The target is a ficolin-1-like protein from the melanogaster group of fruit flies, and the sequence used may be just one of its domains. Every structure and binding outcome here comes from computer prediction rather than measurement.

Target sequence: SSSCLDYDYEKGLRRIKVPGAESFEVLCHSEIAGHGWTIVLRNLGNANFNRNWTEYKYGFGVWGSSFFRGLEVLHLMTRSQPHEVYVVANLKDETTLSNHFDEIVVGGEPEDYRLKSIGKPKSKELLFMKSQVNAKFTTYDRNNAGTKTNYAVMNNAGWWYSKKNQLSFTNSPNDVEEILMLIRPKT

Starting binder: MIDYPEDLGAFDLEDPDDRRRLRRFHRALKRVLRRGGSPDERRARKYYNFIRLTVPAPIREELDR

A model of the two together, with the target as the first chain:
């Protein structure tokens, strides 16, 4: 199986294989945006996202709680076939902030896991990832943003910070119930 | 009437003019939310919540003053 699309509708850990890599586990999810989505980031407001480069590369956290799957897995999956991305924040005041883009491509480590594409938006309201295209990933121990300030230090989280965009979606103040980032192969 | 930016990532937080624009925008959002009943209220709440979610804490504290 090359993605969560090859499995049933039940959520759970599934093993996938993509070209050029050994198989790896991903968390499949079907309850927010339909069948075949992989959760690559879940932040329940209770975890430490202030992690170094190596941790962001390989992933960290706990499958049943907060986690980041890893930049290398995100790269391998989005390199293997076209993927769309869904980002959602469910807030404690019951509002939902969400964006759906029809493409996501993450470059490999030689280009610092650059966000090479974030496709066209499928929503017409507030957009919050549009200006991050071509940004390299930054962690507190590796500033690739082209800014004086290391915004991973300031935000206590790694992200695709740049001169155009010093905001992050992984900055999890007390107002958040959960933040999710999901990807799925384009159909 | 509030001029809603398409993408809040367009504010350069290292630029004092953009910081001032963000502060003015944040105040305008709070004004709409405080009044209530505006056609803009749902949109203003989304933008306000986005600012609180994504802006670094030191800068968010400045906005709250």
């Amino acid at each position: 199986s090359s993605s969560c699309l090859d499995y049933d509708y039940e959520k759970g850990l599934r093993r996938i294989k993509v070209p050029g890599a050994e198989s790896f586990e991903v968390l499949c999810h079907s309850e927010i945006a339909g069948h075949g989505w992989t959760i690559v980031l879940r932040n329940l407001g209770n975890a430490n996202f202030n992690r170094n480069w190596t941790e962001y590369k390989y992933g960290f956290g706990v499958w049943g709680s907060s986690f980041f799957r890893g930049l290398e897995v995100l790269h391998l999956m989005t390199r293997s076939q076209p993927h769309e991305v869904y980002v959602v924040a469910n807030l404690k005041d019951e509002t939902t902030l969400s964006n759906h883009f029809d493409e996501i491509v993450v470059g490999g480590e030689p280009e610092d896991y650059r966000l090479k594409s974030i496709g066209k938006p499928k929503s017409k309201e507030l957009l919050f990832m549009k200006s991050q295209v071509n940004a390299k990933f930054t962690t507190y121990d590796r500033n690739n943003a082209g800014t004086k300030t290391n915004y991973a230090v300031m935000n206590n989280a790694g992200w695709w910070y740049s001169k155009k965009n010093q905001l992050s979606f992984t900055n999890s103040p007390n107002d958040v119930e959960e933040i999710l980032m999901l990807i799925r192969p384009k159909t | 009437m509030i001029d809603y930016p398409e993408d809040l990532g367009a504010f350069d937080l290292e630029d004092p003019d953009d910081r001032r624009r963000l502060r003015r925008f944040h105040r305008a959002l709070k004004r709409v939310l405080r009044r209530g009943g505006s056609p803009d209220e749902r949109r203003a709440r989304k933008y306000y919540n986005f600012i609180r979610l994504t802006v670094p804490a030191p800068i968010r504290e400045e906005l709250d003053r």

The 65-residue binder lays its opening loop along target Leu126, Leu127, Ser131, Gln166 and Tyr151. Its second helix covers a hydrophobic patch that includes target Leu97, Phe128 and Phe169, and binder Pro56 and Pro58 rest on target Met154. Each round mutates the baseline, the best design so far. Mutations always refer to the binder.

Problem 1. Binder Leu8, in the opening loop, contacts target Leu126. In helix 2, Arg52 grazes target Pro173, Leu53 meets Phe169 and Pro173, and Thr54 lies against Leu167, Ser168 and Phe169. What do L8N, R52K, L53Y and T54Y do together?

Solution. Predicted affinity falls sharply, and no reliable pose emerges. Two adjacent tyrosines may crowd the interface, but no mutation can be singled out.

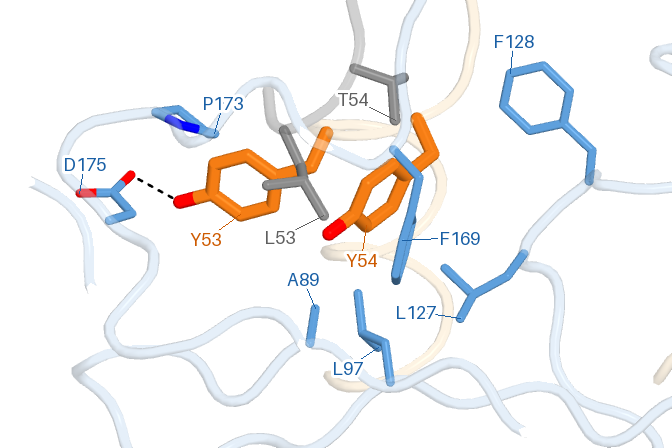
T54Y and L53Y near target Phe128, Phe169 and Pro173, with old side chains gray, new ones orange and target residues blue. Here and below, any dashes link polar atoms that lie close in one sampled model; the text counts only contacts that most of the models share.

Problem 2. Binder Glu14, in the loop, touches target Thr147 and hydrogen-bonds to Tyr151. Phe50, in helix 2, sits on target Leu97, Leu126 and Phe128. How do E14L and F50V fare?

Solution. The pair ranks far worse and cannot be placed with confidence. Leucine cannot make the side-chain hydrogen bond, and valine covers less surface than phenylalanine. Either could matter.

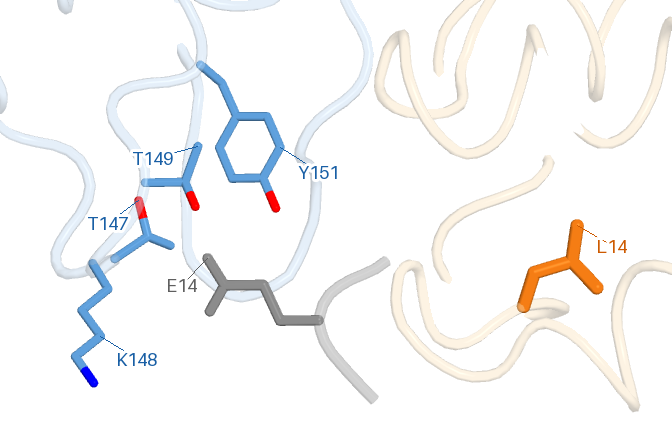
E14L, overlaid on the baseline pose, beside target Thr147 and Tyr151.

Problem 3. What happens with E14I alone, at the same site by target Thr147 and Tyr151?

Solution. It is predicted to be very damaging, leaving the pose uncertain. Both hydrophobic replacements suggest that this site needs a polar partner.

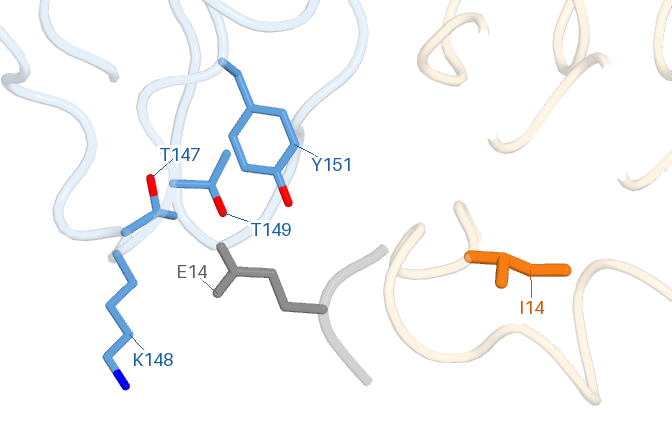
E14I, overlaid on the baseline pose, near target Thr147, Thr149 and Tyr151.

Problem 4. Binder Asp7, in the loop, hydrogen-bonds to the backbone of target Ser131. What does D7E do?

Solution. Predicted affinity rises, and D7E enters the baseline. Glu7 bonds to the backbone of target Met129, Lys130 and Ser131 and to the Ser131 side chain, while lying against Leu127 and Phe128. The extra methylene probably lets the carboxylate reach the backbone NH groups at the start of a short target helix.

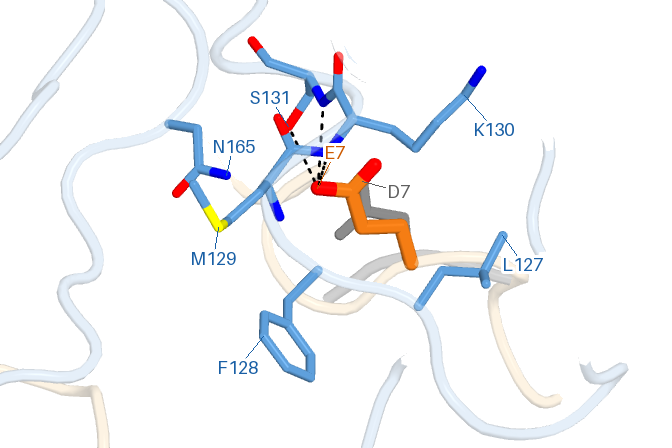
D7E beside target Met129, Lys130 and Ser131.

Problem 5. In the binder's loop, Phe11 brushes target Lys164 and Gln166, and Leu13 contacts Tyr151 and Gln166. In helix 2, Asn49 touches target Leu91 and bonds to Asp93 and Thr95, while Arg52 grazes Pro173. What follows from F11L, L13T, N49M and R52N?

Solution. The set is predicted to impair binding. Leu11 and Thr13 gain hydrogen bonds to target Lys164 and Gln166 respectively, but Thr13 leaves Tyr151 and Met49 gives up the bonds to Asp93 and Thr95. These losses may outweigh the gains.

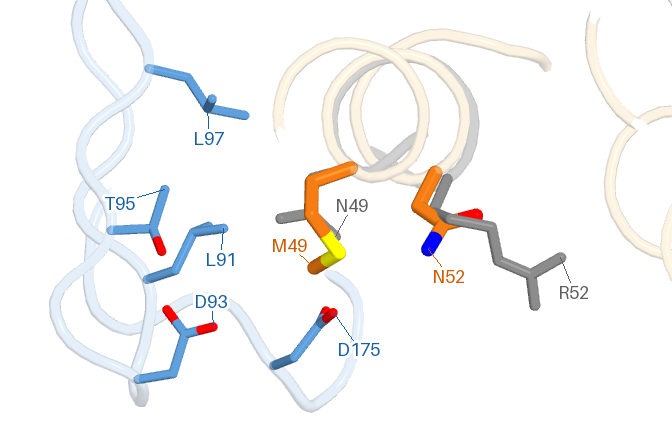
N49M and R52N near target Leu91, Asp93 and Asp175.

Problem 6. Binder Arg52 has little contact with target Pro173, and Leu53 rests on Phe169 and Pro173. How do R52Q and L53I compare?

Solution. The design ranks better, and both mutations are kept. Ile53 contacts target Phe169 and Val176, and its backbone bonds to Asn171. Gln52 stays peripheral, so a better fit at position 53 is the likelier cause, though it is not isolated.

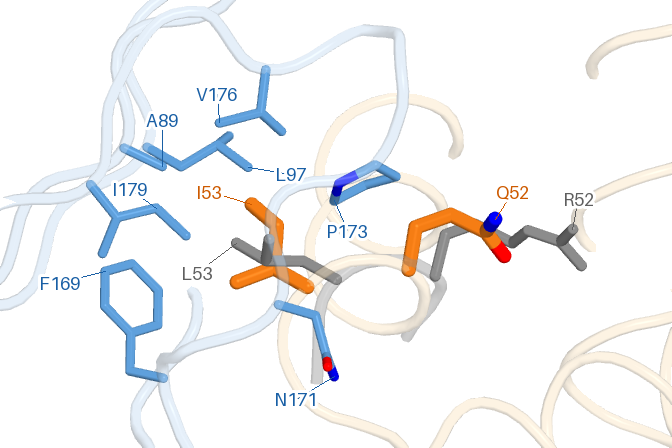
L53I and R52Q near target Phe169, Asn171 and Val176.

Problem 7. Binder Glu7 bonds to target Met129 through Ser131, and Gln52 skims Asn171 and Pro173. Val32 in helix 1 and Arg65 at the tail make no lasting contact. What about E7D, V32A, Q52R and R65D?

Solution. Predicted affinity is about level, so the baseline stays. Asp7 loses the hydrogen bonds, while Arg52 forms a salt bridge with target Asp175, which may compensate.

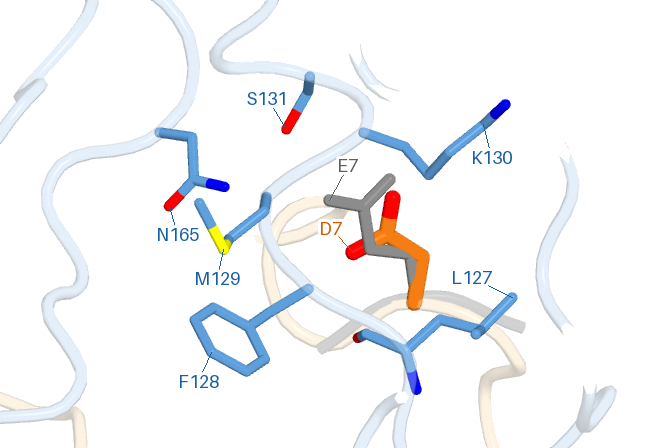
E7D near target Leu127, Lys130 and Ser131.

Problem 8. Binder Leu13 lies against target Gln166 and Leu167, with a backbone bond to Gln166. What does L13Q do?

Solution. Predicted affinity drops steeply. Gln13 keeps the backbone bond but contacts target Tyr151 and Met154 instead, and binder Glu14 leaves Thr147. Leucine's shape and nonpolar character may help seat the loop.

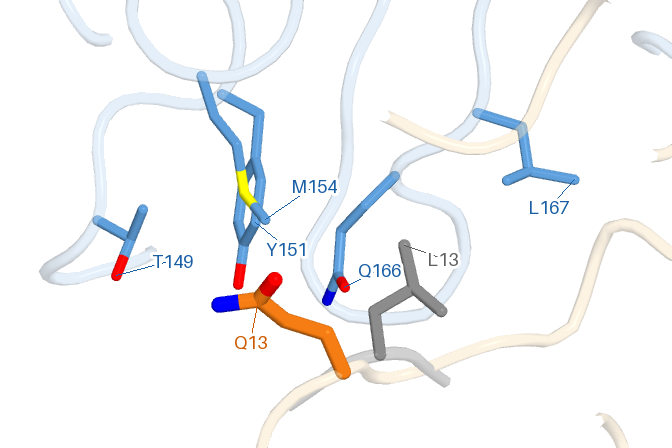
L13Q among target Tyr151, Met154, Gln166 and Leu167.

Problem 9. With binder Leu13 on target Gln166 and Leu167, and Ile53 on Phe169 and Val176, what is the effect of L13F and I53F?

Solution. The variant ranks worse. Both rings touch more of the target, with Phe53 reaching Ala89, Leu91 and Ile179. However, position 53 loses its bonds to target Asn171, and binder Thr54 loses its backbone bond to Ser168. The added bulk may displace the helix.

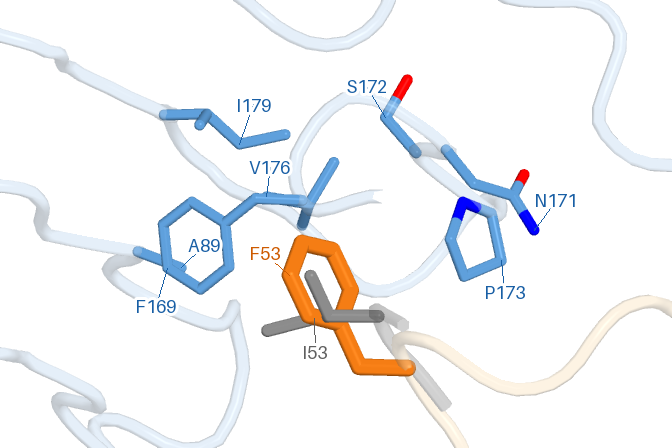
I53F among target Ala89, Phe169, Val176 and Ile179.

Problem 10. Binder Val55, just after helix 2, bonds through its backbone to target Asn171. How does V55A fare?

Solution. It is predicted to impair binding. That bond survives, but binder Ile53 loses its bonds to Asn171, and Glu14 its bond to Tyr151. Valine may act indirectly by supporting the local conformation.

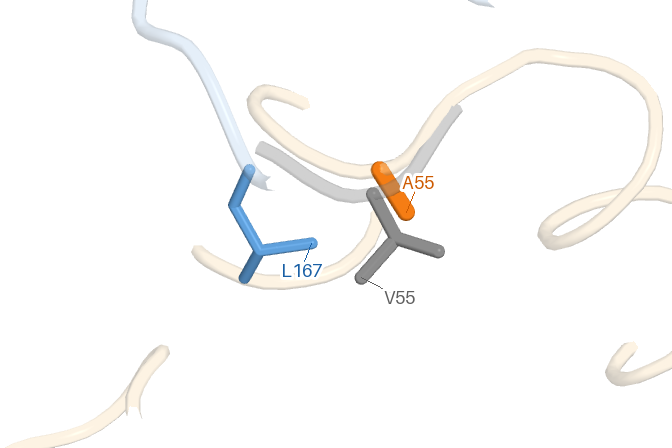
V55A beside target Leu167.

Problem 11. Binder Glu6 grazes target Leu127, and Glu7 bonds to Met129 through Ser131. In helix 2, Tyr47 meets target Leu126, and Phe50 covers Leu97, Leu126, Phe128 and Phe169. What do E6V, E7L, Y47Q and F50H do?

Solution. They rank far worse, with no dependable pose. Removing Glu7's carboxylate and making the helix face more polar are both plausible causes.

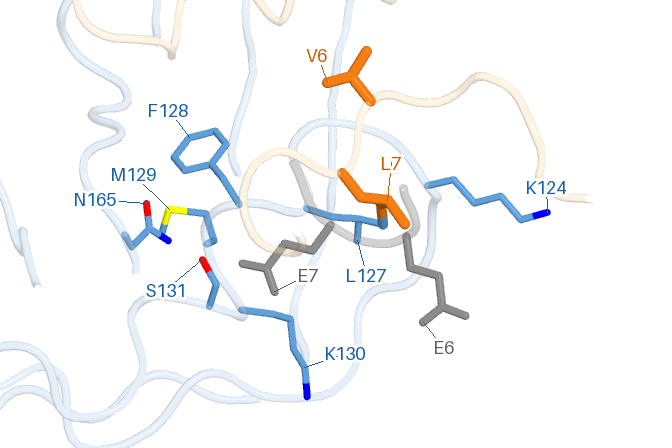
E7L and E6V near target Leu127, Lys130 and Ser131.

Problem 12. Binder Asp12, in the loop, hydrogen-bonds to target Gln166, and Ile53 contacts Phe169 and Val176. What results from D12L with I53F?

Solution. Predicted affinity falls a long way, and the binder's position is unresolved. Losing Asp12's bond may compound the bulk at position 53.

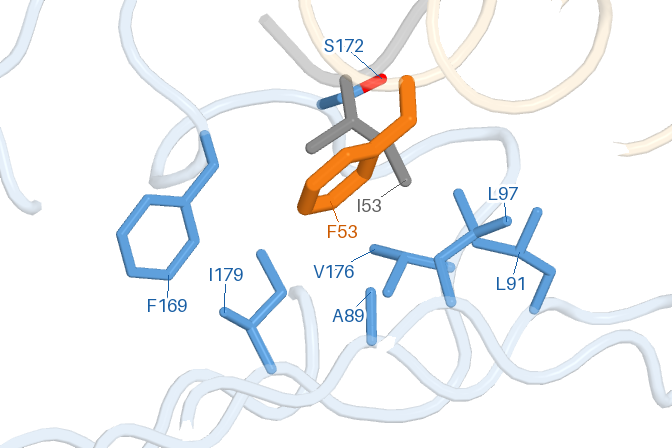
I53F near target Leu91, Phe169 and Val176.

Problem 13. Binder Thr54 fits against target Phe128, Leu167 and Ser168, and Val55's backbone bonds to Asn171. How do T54F and V55I perform?

Solution. The pair is predicted to be strongly damaging and yields no trustworthy pose. As in round 1, position 54 may lack room for a ring, though neither round tests it alone.

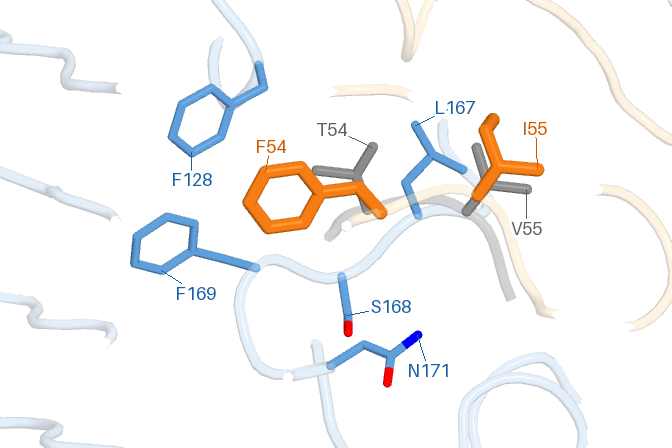
T54F and V55I near target Phe128, Leu167 and Asn171.

Problem 14. Binder Glu7 bonds to target Met129 through Ser131, while Phe11 only brushes Lys164 and Gln166. What about E7A and F11Y?

Solution. This design ranks worse. Ala7 retains only its contact with target Leu127, and Tyr11 remains marginal, so the missing hydrogen bonds are the likely cost.

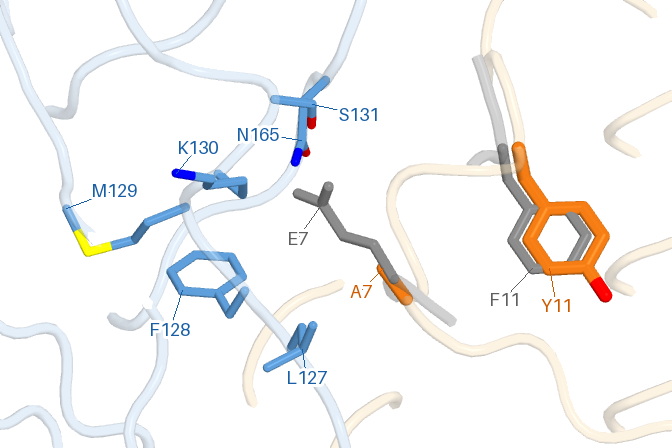
E7A and F11Y, with target Leu127, Lys130 and Ser131.

Problem 15. Binder Glu7 and Phe11 sit as before, while Ala57 and Arg60 in helix 3 lightly touch target Asn155 and Asn171 respectively. What do E7D, F11L, A57D and R60H do?

Solution. Predicted affinity falls heavily. Asp7 loses the hydrogen bonds, Asp57 and His60 make no lasting contact, and binder Ile53 no longer bonds to target Asn171. Unlike round 7, no new salt bridge appears, which may partly explain the difference.

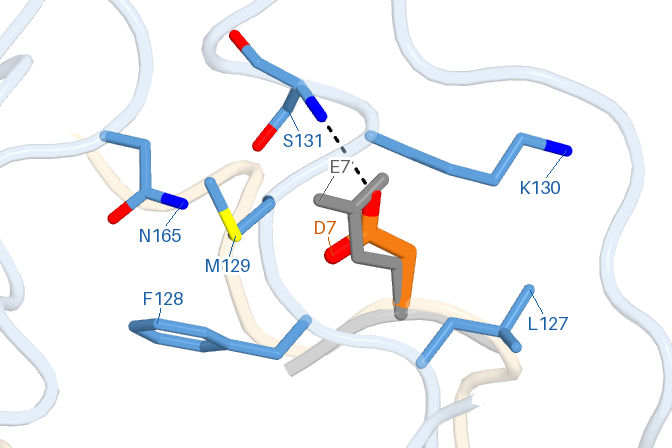
E7D beside target Met129, Lys130 and Ser131.

Problem 16. Binder Lys46, in helix 2, contacts target Leu97 and forms a salt bridge with Glu125. What does K46A do?

Solution. It is predicted to be tolerated, with no clear gain, so the baseline stands. Ala46 loses the bridge and scarcely reaches Leu97, suggesting that these contacts add little.

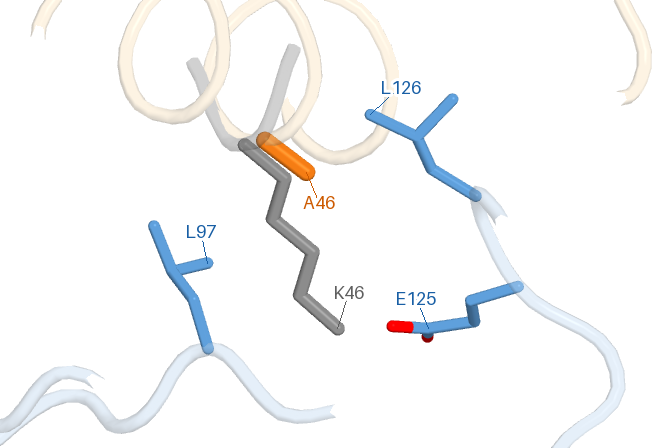
K46A near target Leu97, Glu125 and Leu126.

Problem 17. Binder loop residues Ala10 and Pro39 have no lasting target contact, Lys46 meets target Leu97 and Glu125, and Asn49 now touches only Leu91. How do A10E, P39D, K46A and N49R fare?

Solution. They are predicted to improve binding, and all four are kept. Arg49 stays on target Leu91 and forms salt bridges with Asp93 and Asp175. Ala46 meets target Leu126, and binder Arg43 takes over the bridge to Glu125. Since K46A alone is neutral and positions 10 and 39 still make no steady contact, N49R is the likeliest contributor, though it is not tested alone.

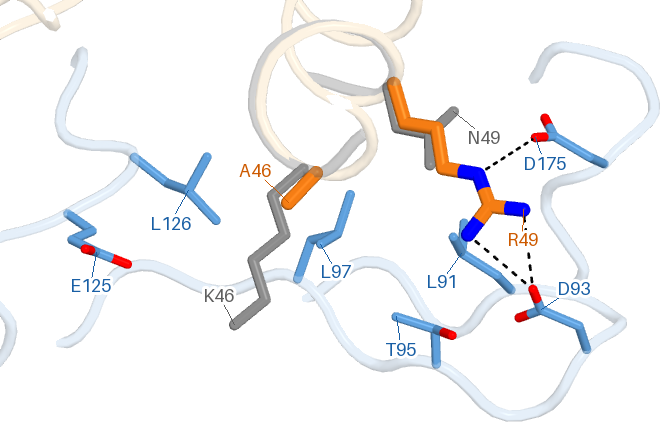
N49R and K46A near target Asp93, Glu125 and Asp175.

Problem 18. Binder Glu6 grazes target Lys124 and Leu127, Asp12 and Leu13 bond to Gln166, and Ile53 contacts Phe169, Val176 and Ile179. What comes of E6K, D12N, L13R and I53T?

Solution. The variant ranks far worse and has no reliable pose. The loop becomes more positive near target lysines while a hydrophobic contact turns polar, and either could be responsible.

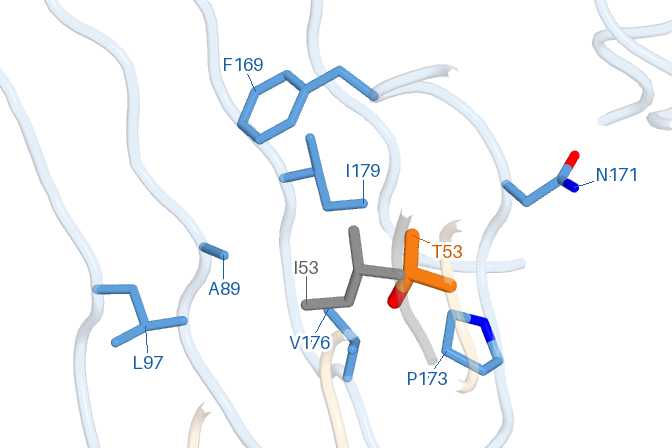
I53T among target Phe169, Val176 and Ile179.

The best design is that of round 17, which ranks far better than the start and has a confidently predicted interface. It carries D7E, A10E, P39D, K46A, N49R, R52Q and L53I.

Final binder: MIDYPEELGEFDLEDPDDRRRLRRFHRALKRVLRRGGSDDERRARAYYRFIQITVPAPIREELDR

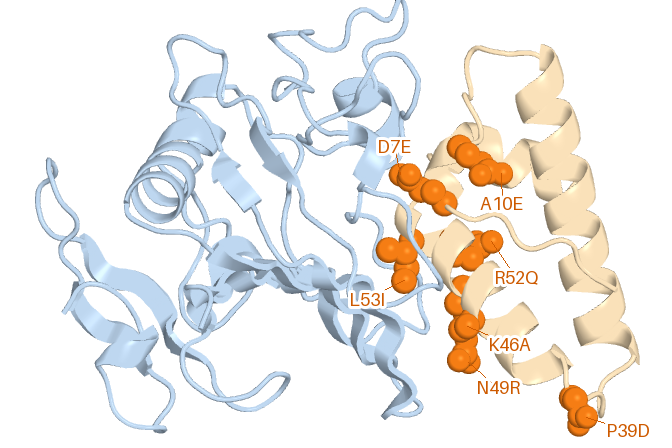
The final complex, with the target pale blue, the binder pale orange and side chains that differ from the start as orange spheres.

The predictions favor a binder that combines polar anchors with a closely fitted hydrophobic helix face. In the loop, they favor glutamate at position 7 to reach the backbone of target Met129 through Ser131, leucine at 13 by Gln166, and glutamate at 14 by Tyr151. Asp12 also bonds to Gln166, though it is never changed alone.

On helix 2, the favored design has Phe50 over target Leu97, Leu126 and Phe128, a medium-sized isoleucine at 53 by Phe169, and a small threonine at 54, followed by Val55. Arginine at 49 suits the acidic pair of target Asp93 and Asp175, while position 46 can do without its charge.

The predictions argue against hydrophobic residues at 14, glutamine at 13 and alanine at 55. On evidence from combined mutations only, they also disfavor aromatic rings at 53 or 54 and a smaller or more polar residue at 50.